# Mutating a nanobody against a nucleotide hydrolase

The target is oxidized purine nucleoside triphosphate hydrolase from Candidatus Berkelbacteria.

Target sequence: MQKMTLVFVIDGQRILLAMKKQGFGKGRYNGLGGKVKTGENIEQAAKREAREECGIKITKMHKRGVLVFYPDKFLDGVEVHIYLAGKFTGAPKETKEMKPKWFKLTKIPYDKMWDGDKYWMPFFLAGKKFKGEFIFDRDDRMVSCELQTAENF

Starting nanobody, numbered sequentially along the chain: QVQLQESGGGLVQAGGSLRLSCAASGRAFDLLQMGWFRQAPGKEREFVATILVLAGIEYYTDSVKGRFTISRDNAKNTVYLQMNSLKPDDTAVYYCAALLLIRFSKDGNGPVDYWGQGTQVTVSS

The predicted pose of the binder on its target:
């Protein structure tokens, strides 16, 4: 199963999201992240992606969740490891892949994110650790999910 | 354990309204989803509505959309079902349901961790 990373940066009462400019997920806001490469662990991948995508150097992270996402027409899912940035430096900058933007925590743009995000982001924002599975159809609409709090991963 | 106690059922004329309540007690703070099912005479128990505790997302079976509203009092672990424009076909025992996880699907059905004892709703013509 392909492993991917997702990191959210929170600064005061705002969260950093980034608009995907090209490829899969174009036009949607998400956290920073991507695929785990050969030779790196999950946390290394998360830090590398944050730097490459928006110039953010993350020095400390807190694990928040593990979610498996299943596209309707694929049998294999994607296992996404989700983190909160605990300590970071740098100002977010636009790259050819991503356009960063700060949002108030009370105004997260769920209608411009993946359809499943409105289900698990409240767990993340409440400081809970969680595990879950999300099943999507061919139009990228969520058709079902299971989601629960977790003590470990 | 969690205990669920429904109230608010009764007899009402077609076109009328009722509000059901379900109070969760015991270890209820771990609940992540609450909802309502109903069972009409001679029929299987069916999904009516659900609410996700943290997200507040509501979902309804098609036959009650626009007429029923599910809501939750976050402080009391209490869920409500406001039933408007009631029809004789709404006559059933209404059961409160609660889950320790979110289990969502478009069909609304699935295993439930805790059930209430039920409250009778009778809609006369």
């Amino acid at each position: 199963m392909q492993k991917m990373t997702l990191v959210f940066v929170i600064d005061g009462q705002r969260i950093l999201l980034a608009m995907k400019k090209q490829g899969f997920g174009k036009g949607r806001y998400n956290g920073l992240g991507g695929k785990v490469k050969t030779g790196e662990n999950i946390e290394q991948a998360a830090k590398r992606e944050a730097r490459e995508e928006c110039g953010i150097k993350i020095t400390k992270m807190h694990k928040r969740g593990v979610l498996v996402f299943y596209p309707d027409k694929f049998l294999d899912g994607v296992e996404v490891h989700i983190y909160l940035a605990g300590k970071f430096t740098g100002a977010p900058k636009e790259t050819k892949e991503m356009k960063p933007k700060w949002f108030k925590l009370t105004k997260i743009p769920y209608d411009k994110m993946w359809d499943g995000d409105k289900y698990w982001m409240p767990f993340f924002l409440a400081g809970k650790k969680f595990k879950g599975e999300f099943i999507f159809d061919r139009d990228d609409r969520m058709v079902s999910c299971e989601l629960q709090t977790a003590e470990n991963f | 354990q969690v205990q669920l106690q429904e109230s608010g059922g009764g007899l009402v004329q077609a076109g009328g309204s009722l509000r059901l309540s379900c109070a969760a007690s015991g270890r209820a703070f771990d609940l992540l989803q609450m909802g309502w099912f109903r069972q009409a005479p001679g029929k299987e128990r069916e999904f009516v509505a659900t609410i996700l505790v943290l997200a507040g997302i509501e979902y309804y079976t098609d036959s009650v959309k626009g007429r029923f509203t599910i809501s939750r009092d976050n402080a009391k672990n209490t869920v409500y079902l406001q039933m408007n424009s009631l029809k004789p076909d709404d006559t059933a025992v209404y059961y409160c349901a609660a889950l320790l996880l979110i289990r969502f699907s478009k069909d609304g059905n699935g295993p439930v961790d805790y059930w209430g004892q039920g409250t009778q709703v009778t809609v006369s013509s």

All structures and binding effects described here are computed predictions, not measurements.

## 1. What does Ala55Ile do in the nanobody's CDR2?

Prediction: The candidate binds more weakly than the starting design, our first reference. Ala55 rests against Pro122 in a target helix. Isoleucine keeps that contact and also reaches the target's Tyr119, but its branched bulk may be awkward so close to the helix. Alanine stays.

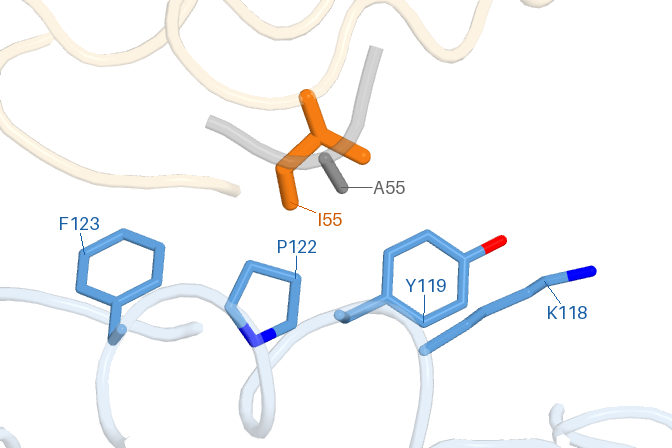
Ala55Ile, with the old side chain in gray, the new one in orange, and target residues Lys118, Tyr119, Pro122 and Phe123 in blue. Only one of the repeated predictions is pictured each time, with dashes for its possible hydrogen bonds; some don't hold up in repeat predictions, and the text doesn't count them.

## 2. How does Ile102Phe fare in CDR3?

Prediction: Binding is much weaker. Ile102 lies against the target's Phe123 and Leu147, and forms a backbone hydrogen bond with Leu147. With phenylalanine, the nanobody cannot be placed reliably. A rigid ring probably needs more room than this spot offers, so the reference stands.

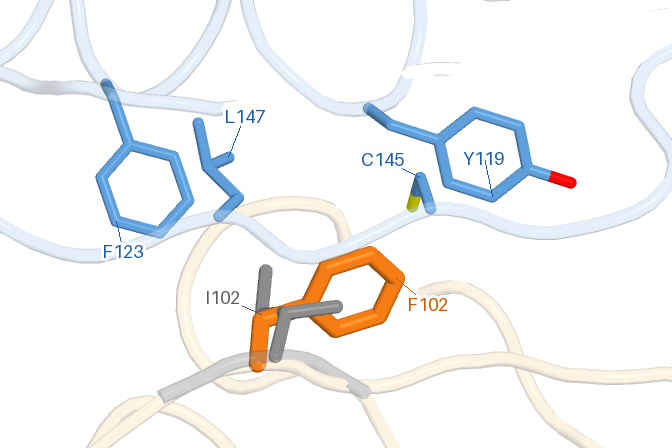
Ile102Phe with target residues Tyr119, Phe123, Cys145 and Leu147.

## 3. What happens with Leu32Tyr + Phe104Leu?

Prediction: The pair binds more tightly and becomes the reference. In CDR1, Tyr32 keeps leucine's contact with the target's Phe123 and extends to Thr149, linking a helix to a strand. In CDR3, Leu104 preserves the contact with target Met142 and the backbone hydrogen bond to Cys145, while adding packing against Tyr119 and Cys145. The nanobody's Leu54 also trades target Lys128 for Pro122. Either mutation could account for the gain.

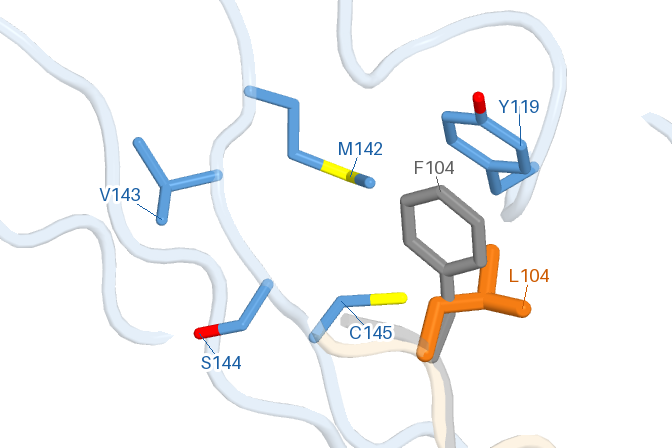
Phe104Leu with target residues Tyr119, Met142, Val143, Ser144 and Cys145.

## 4. What follows from Tyr32Phe + Leu54Thr?

Prediction: This candidate binds far more weakly and is set aside. Phe32 still meets the target's Phe123 and Thr149. In CDR2, however, Thr54 loses leucine's hold on target Pro122 and Phe123, and the nanobody's Tyr59 loses its hydrogen bond and packing with target Tyr119. Short, polar threonine seems the likelier cause, though removing the hydroxyl at 32 may also matter.

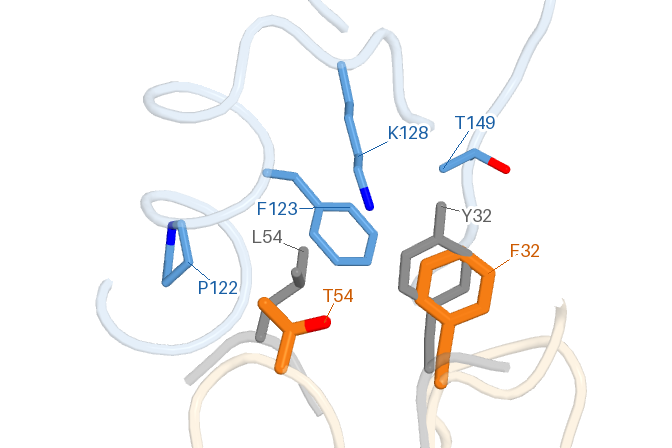
Tyr32Phe + Leu54Thr with target residues Pro122, Phe123, Lys128 and Thr149.

## 5. What is the effect of Ala55Tyr + Leu101Ser + Leu104Asp?

Prediction: Much weaker binding leaves the reference unchanged. No dependable binding mode emerges, so the new contacts are unknown. Tyrosine may crowd the target's Pro122, while serine shortens the CDR3 side chain beside target Gln148. Aspartate would put a charge against the target's Tyr119, Met142 and Cys145, where burying it is probably costly.

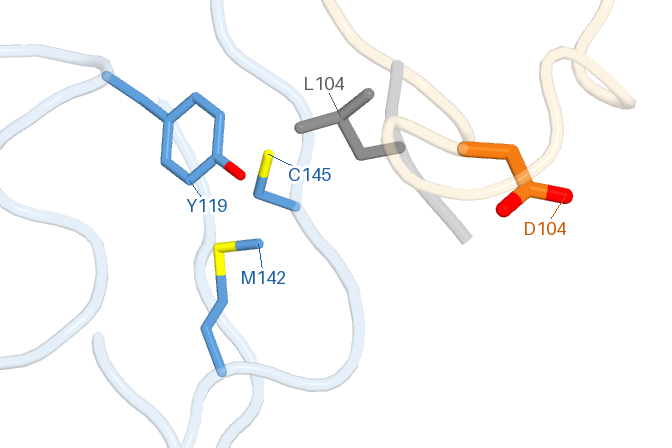
Leu104Asp with target residues Tyr119, Met142 and Cys145.

## 6. How does the interface respond to Leu101Ala?

Prediction: The nanobody binds more tightly, and Ala101 is carried forward. Both side chains touch Gln148 on the target's strand, so the contacts alone do not explain the gain. Perhaps a methyl group is enough here, and leucine's extra hydrophobic bulk sits poorly beside a polar neighbor.

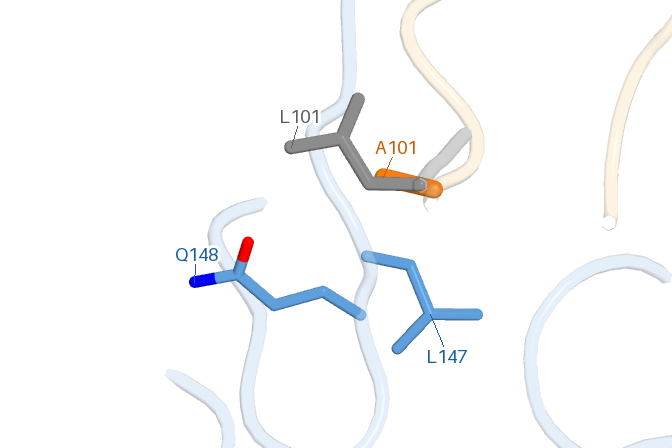
Leu101Ala with target residues Leu147 and Gln148.

## 7. What comes of Lys106Glu in CDR3?

Prediction: Binding is essentially unchanged, and lysine stays. Either residue lies against the target's Val143. Since reversing the charge makes so little difference, this position probably has no important electrostatic partner.

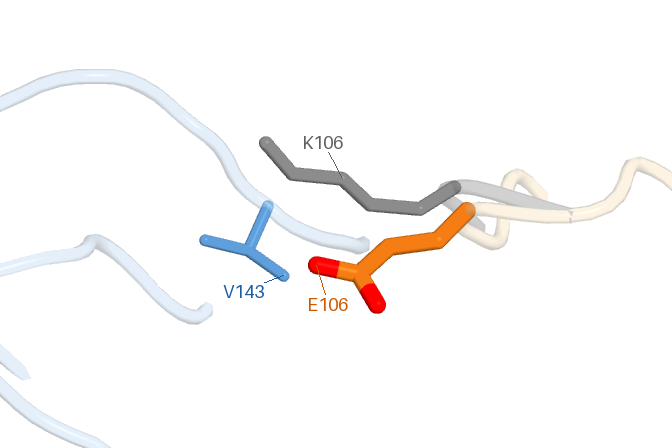
Lys106Glu with target residue Val143.

## 8. Where does Tyr32Glu + Leu54Phe + Arg103Asn lead?

Prediction: The trio binds far more weakly and is dropped. Its placement is uncertain, but three established contacts are at stake. Glutamate replaces the ring that meets target Phe123 and Thr149, and phenylalanine enlarges the side chain against Pro122 and Phe123. In CDR3, neutral asparagine cannot reproduce arginine's salt bridge to target Glu146. Any of these could contribute.

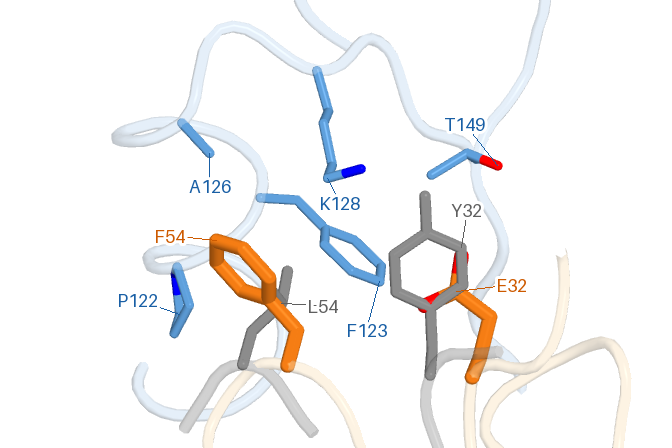
Leu54Phe and Tyr32Glu with target residues Pro122, Phe123, Ala126, Lys128 and Thr149.

## 9. How does Tyr32His + Ala55Met + Arg103Lys compare?

Prediction: It binds much more weakly than the reference, which stays. His32 keeps both target partners and adds a hydrogen bond to Thr149. Where Ala55 only grazes target Lys118 and Pro122, methionine presses against Tyr119, Pro122 and Phe123. Lys103 remains beside target Glu146 but loses the salt bridge, despite its positive charge. That loss, or crowding at 55, may outweigh the added contacts.

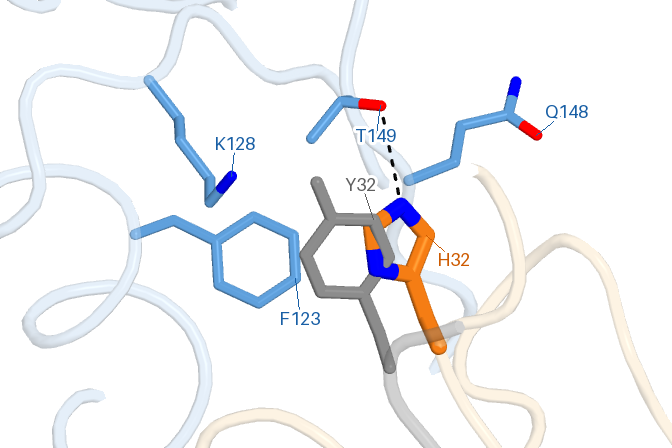
Tyr32His with target residues Phe123, Lys128, Gln148 and Thr149.

## 10. What does Tyr59Asp + Ser105Asn change?

Prediction: The candidate binds about as tightly as the reference and is not adopted. In CDR2, Asp59 gives up tyrosine's hydrogen bond and packing with the target's Tyr119. In CDR3, Asn105 brushes target Val143 and Ser144 just as serine does. Unless the two mutations offset each other, Tyr59 contributes less than its contacts suggest.

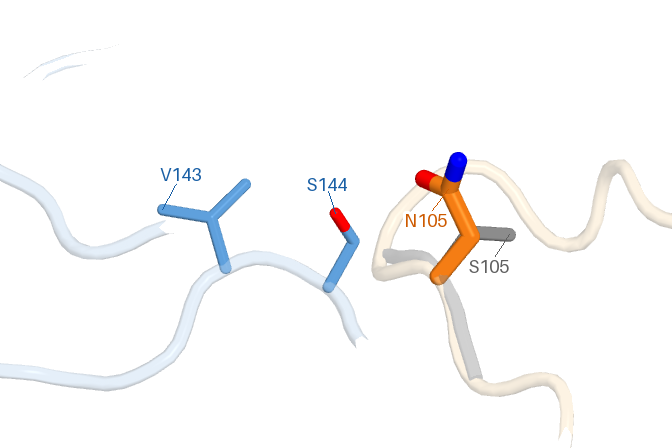
Ser105Asn with target residues Val143 and Ser144.

## 11. What about Ser105Thr?

Prediction: There is no appreciable change in binding, so serine remains. Threonine adds a methyl group but makes the same glancing contact with the target's Val143 and Ser144. This position appears to accept several small polar side chains.

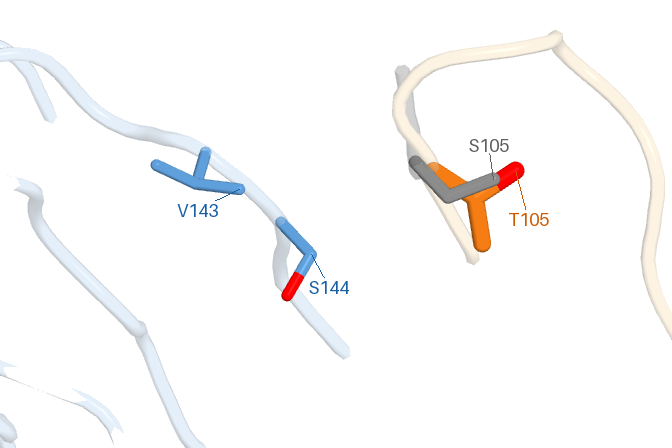
Ser105Thr with target residues Val143 and Ser144.

## 12. How does CDR3 respond to Leu100Tyr + Leu104Arg?

Prediction: Binding becomes far weaker, and neither mutation is kept. Tyr100, like leucine, only skims the target's Gln148. Arg104 retains the backbone hydrogen bond to target Cys145 but loses the packing against Tyr119, Met142 and Cys145. This points to 104, where a charged side chain seems unsuited to the largely nonpolar surroundings, though Tyr100 may share responsibility.

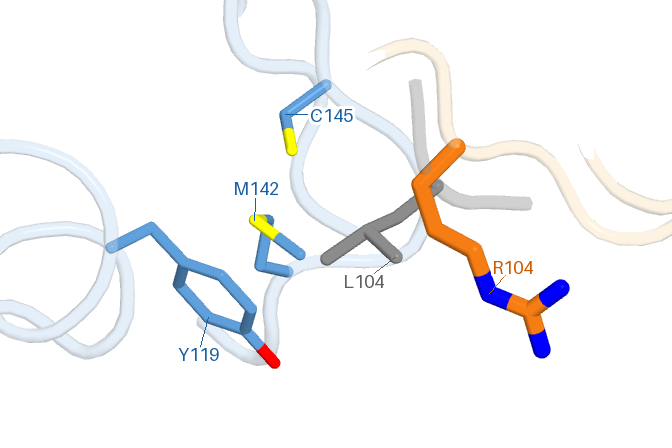
Leu104Arg with target residues Tyr119, Met142 and Cys145.

## 13. What happens with Leu104Phe?

Prediction: Restoring the starting residue leaves binding about the same, and leucine is retained. Phenylalanine touches target Met142 and keeps the backbone bond to Cys145, without leucine's packing on Tyr119 and Cys145. Both hydrophobic residues appear to serve, which suggests that Leu32Tyr supplied most of candidate 3's gain.

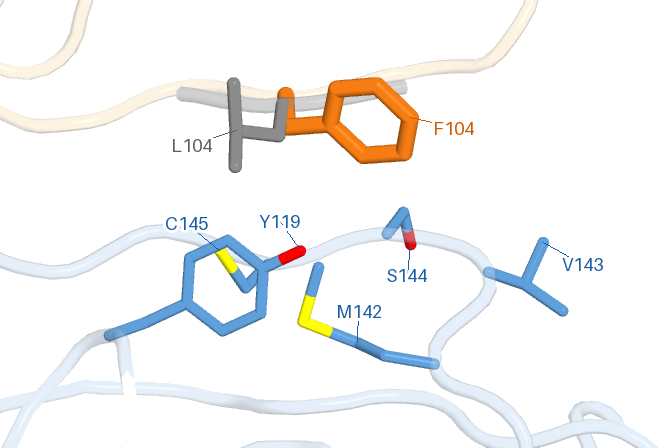
Leu104Phe with target residues Tyr119, Met142, Val143, Ser144 and Cys145.

## 14. What does Arg103His do?

Prediction: The nanobody binds more weakly, so arginine stays. Histidine still touches the target's Glu146 but forms no salt bridge, and the nanobody's Leu104 slips away from target Met142. Histidine is shorter and mostly uncharged at neutral pH. Together with the lysine variant, this suggests that arginine's reach and guanidinium group particularly suit Glu146.

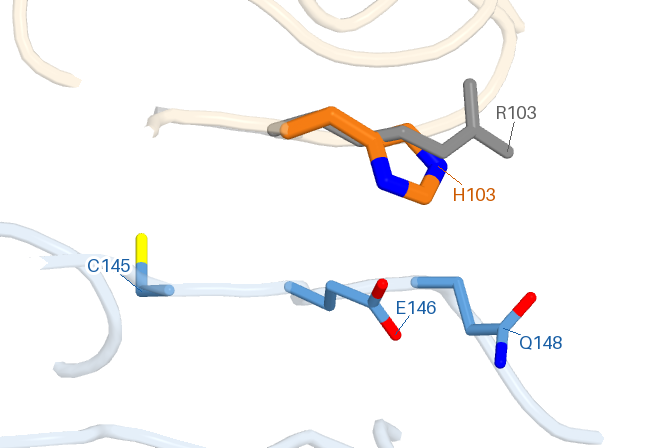
Arg103His with target residues Cys145, Glu146 and Gln148.

## 15. What is the result of Asp30Ser + Ile102Val + Asn109Met?

Prediction: Tighter binding makes this candidate the reference. Val102 keeps the contact with target Phe123 and the backbone bond to Leu147, but no longer packs against Leu147. The nanobody's Leu104 also loses target Met142. Neither 30 in CDR1 nor 109 in CDR3 touches the target consistently, before or after. The contacts leave the gain unexplained, and no single mutation can be credited.

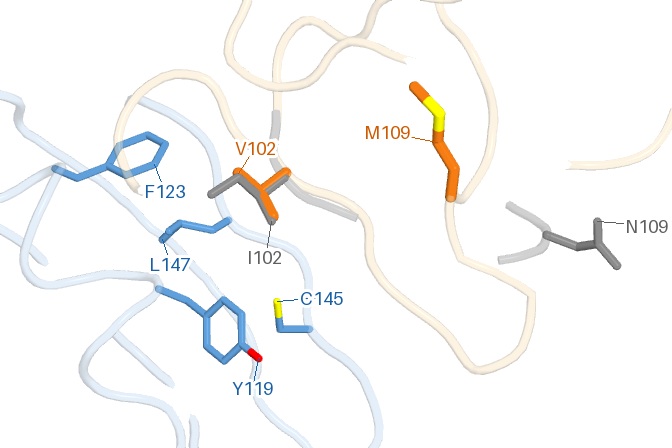
Ile102Val and Asn109Met with target residues Tyr119, Phe123, Cys145 and Leu147.

## 16. How does Ile57Asp + Ala101Met + Arg103Leu fare?

Prediction: The combination binds much more weakly and is discarded. No reliable complex emerges. In CDR2, aspartate replaces a hydrophobic side chain that lies against the target's Lys118 and Tyr119. Methionine returns bulk to the spot beside target Gln148, and leucine cannot form the salt bridge to Glu146. Each is a plausible liability.

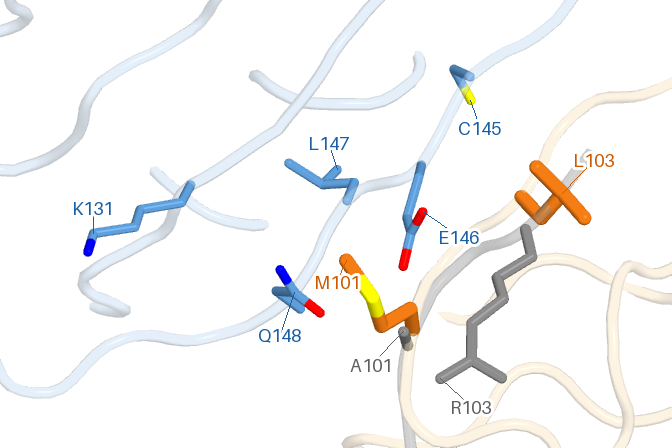
Ala101Met and Arg103Leu, overlaid on the reference's pose, with target residues Lys131, Cys145, Glu146, Leu147 and Gln148.

## 17. What comes of Leu54Tyr + Ile57Gln + Leu104Val?

Prediction: Binding is far weaker, and the reference holds. The nanobody's position is again uncertain. Tyrosine may be too large against target Pro122 and Phe123, glutamine too polar against Lys118 and Tyr119, or valine too short to reach Tyr119 and Cys145. Their effects cannot be separated.

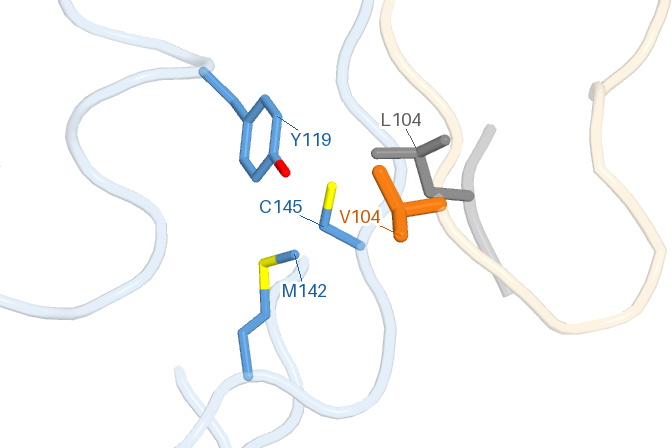
Leu104Val with target residues Tyr119, Met142 and Cys145.

## 18. What is the effect of Leu54Arg + Lys106Ser?

Prediction: This pair binds much more weakly and is not kept. No trustworthy pose is found. Lys106 only brushes the target's Val143 and has already tolerated a charge reversal, so suspicion falls on Arg54. It would bring a long, charged side chain to the nonpolar target residues Pro122 and Phe123, near the positively charged Lys128.

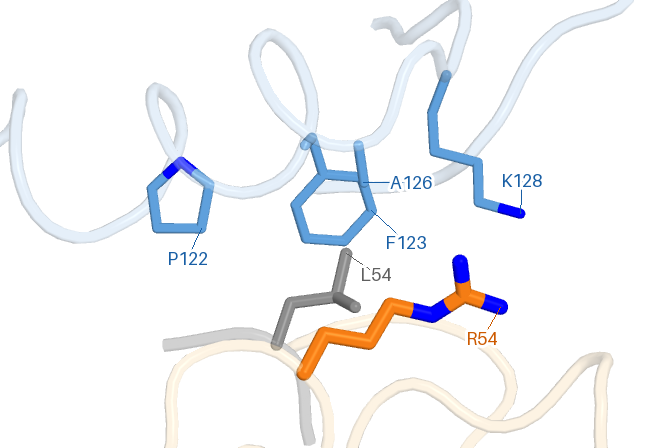
Leu54Arg, overlaid on the reference's pose, with target residues Pro122, Phe123, Ala126 and Lys128.

## What this target wants from a binder

Candidate 15 is the best design overall, carrying Asp30Ser + Leu32Tyr + Leu101Ala + Ile102Val + Phe104Leu + Asn109Met. It is predicted to bind much more tightly than the starting nanobody, with a confidently modelled interface.

Final sequence: QVQLQESGGGLVQAGGSLRLSCAASGRAFSLYQMGWFRQAPGKEREFVATILVLAGIEYYTDSVKGRFTISRDNAKNTVYLQMNSLKPDDTAVYYCAALLAVRLSKDGMGPVDYWGQGTQVTVSS

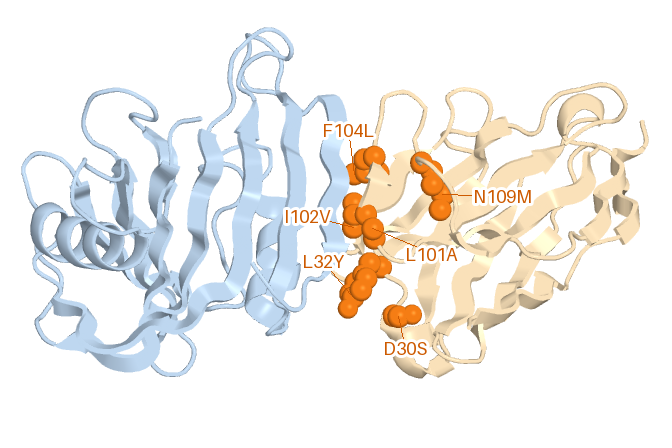
The final complex, with the target in pale blue, the nanobody in pale orange, and side chains that differ from the start as orange spheres.

Along the target's strand, the predictions favor a CDR3 that makes backbone hydrogen bonds from nanobody positions 102 and 104 to target Leu147 and Cys145. The preferred side chains are a small alanine at 101, a compact valine or isoleucine at 102, arginine at 103 to pair with target Glu146, and leucine or phenylalanine at 104.

On the target's helix, they favor mainly hydrophobic coverage. The nanobody's Leu54 and Ala55 meet target Pro122, with Leu54 also reaching Phe123, while its Leu52 and Ile57 lie against Tyr119. Tyrosine at nanobody position 32 spans target Phe123 and Thr149. Positions 105 and 106 appear forgiving, as does 59 on more limited evidence.

The predictions argue against added bulk at nanobody position 55, phenylalanine at 102, and replacing Arg103. Replacing Leu54 or Ile57, or putting a charge at 104, also looks unfavorable, although those changes occur only in combinations. Throughout, fit seems to matter more than simply touching more of the target.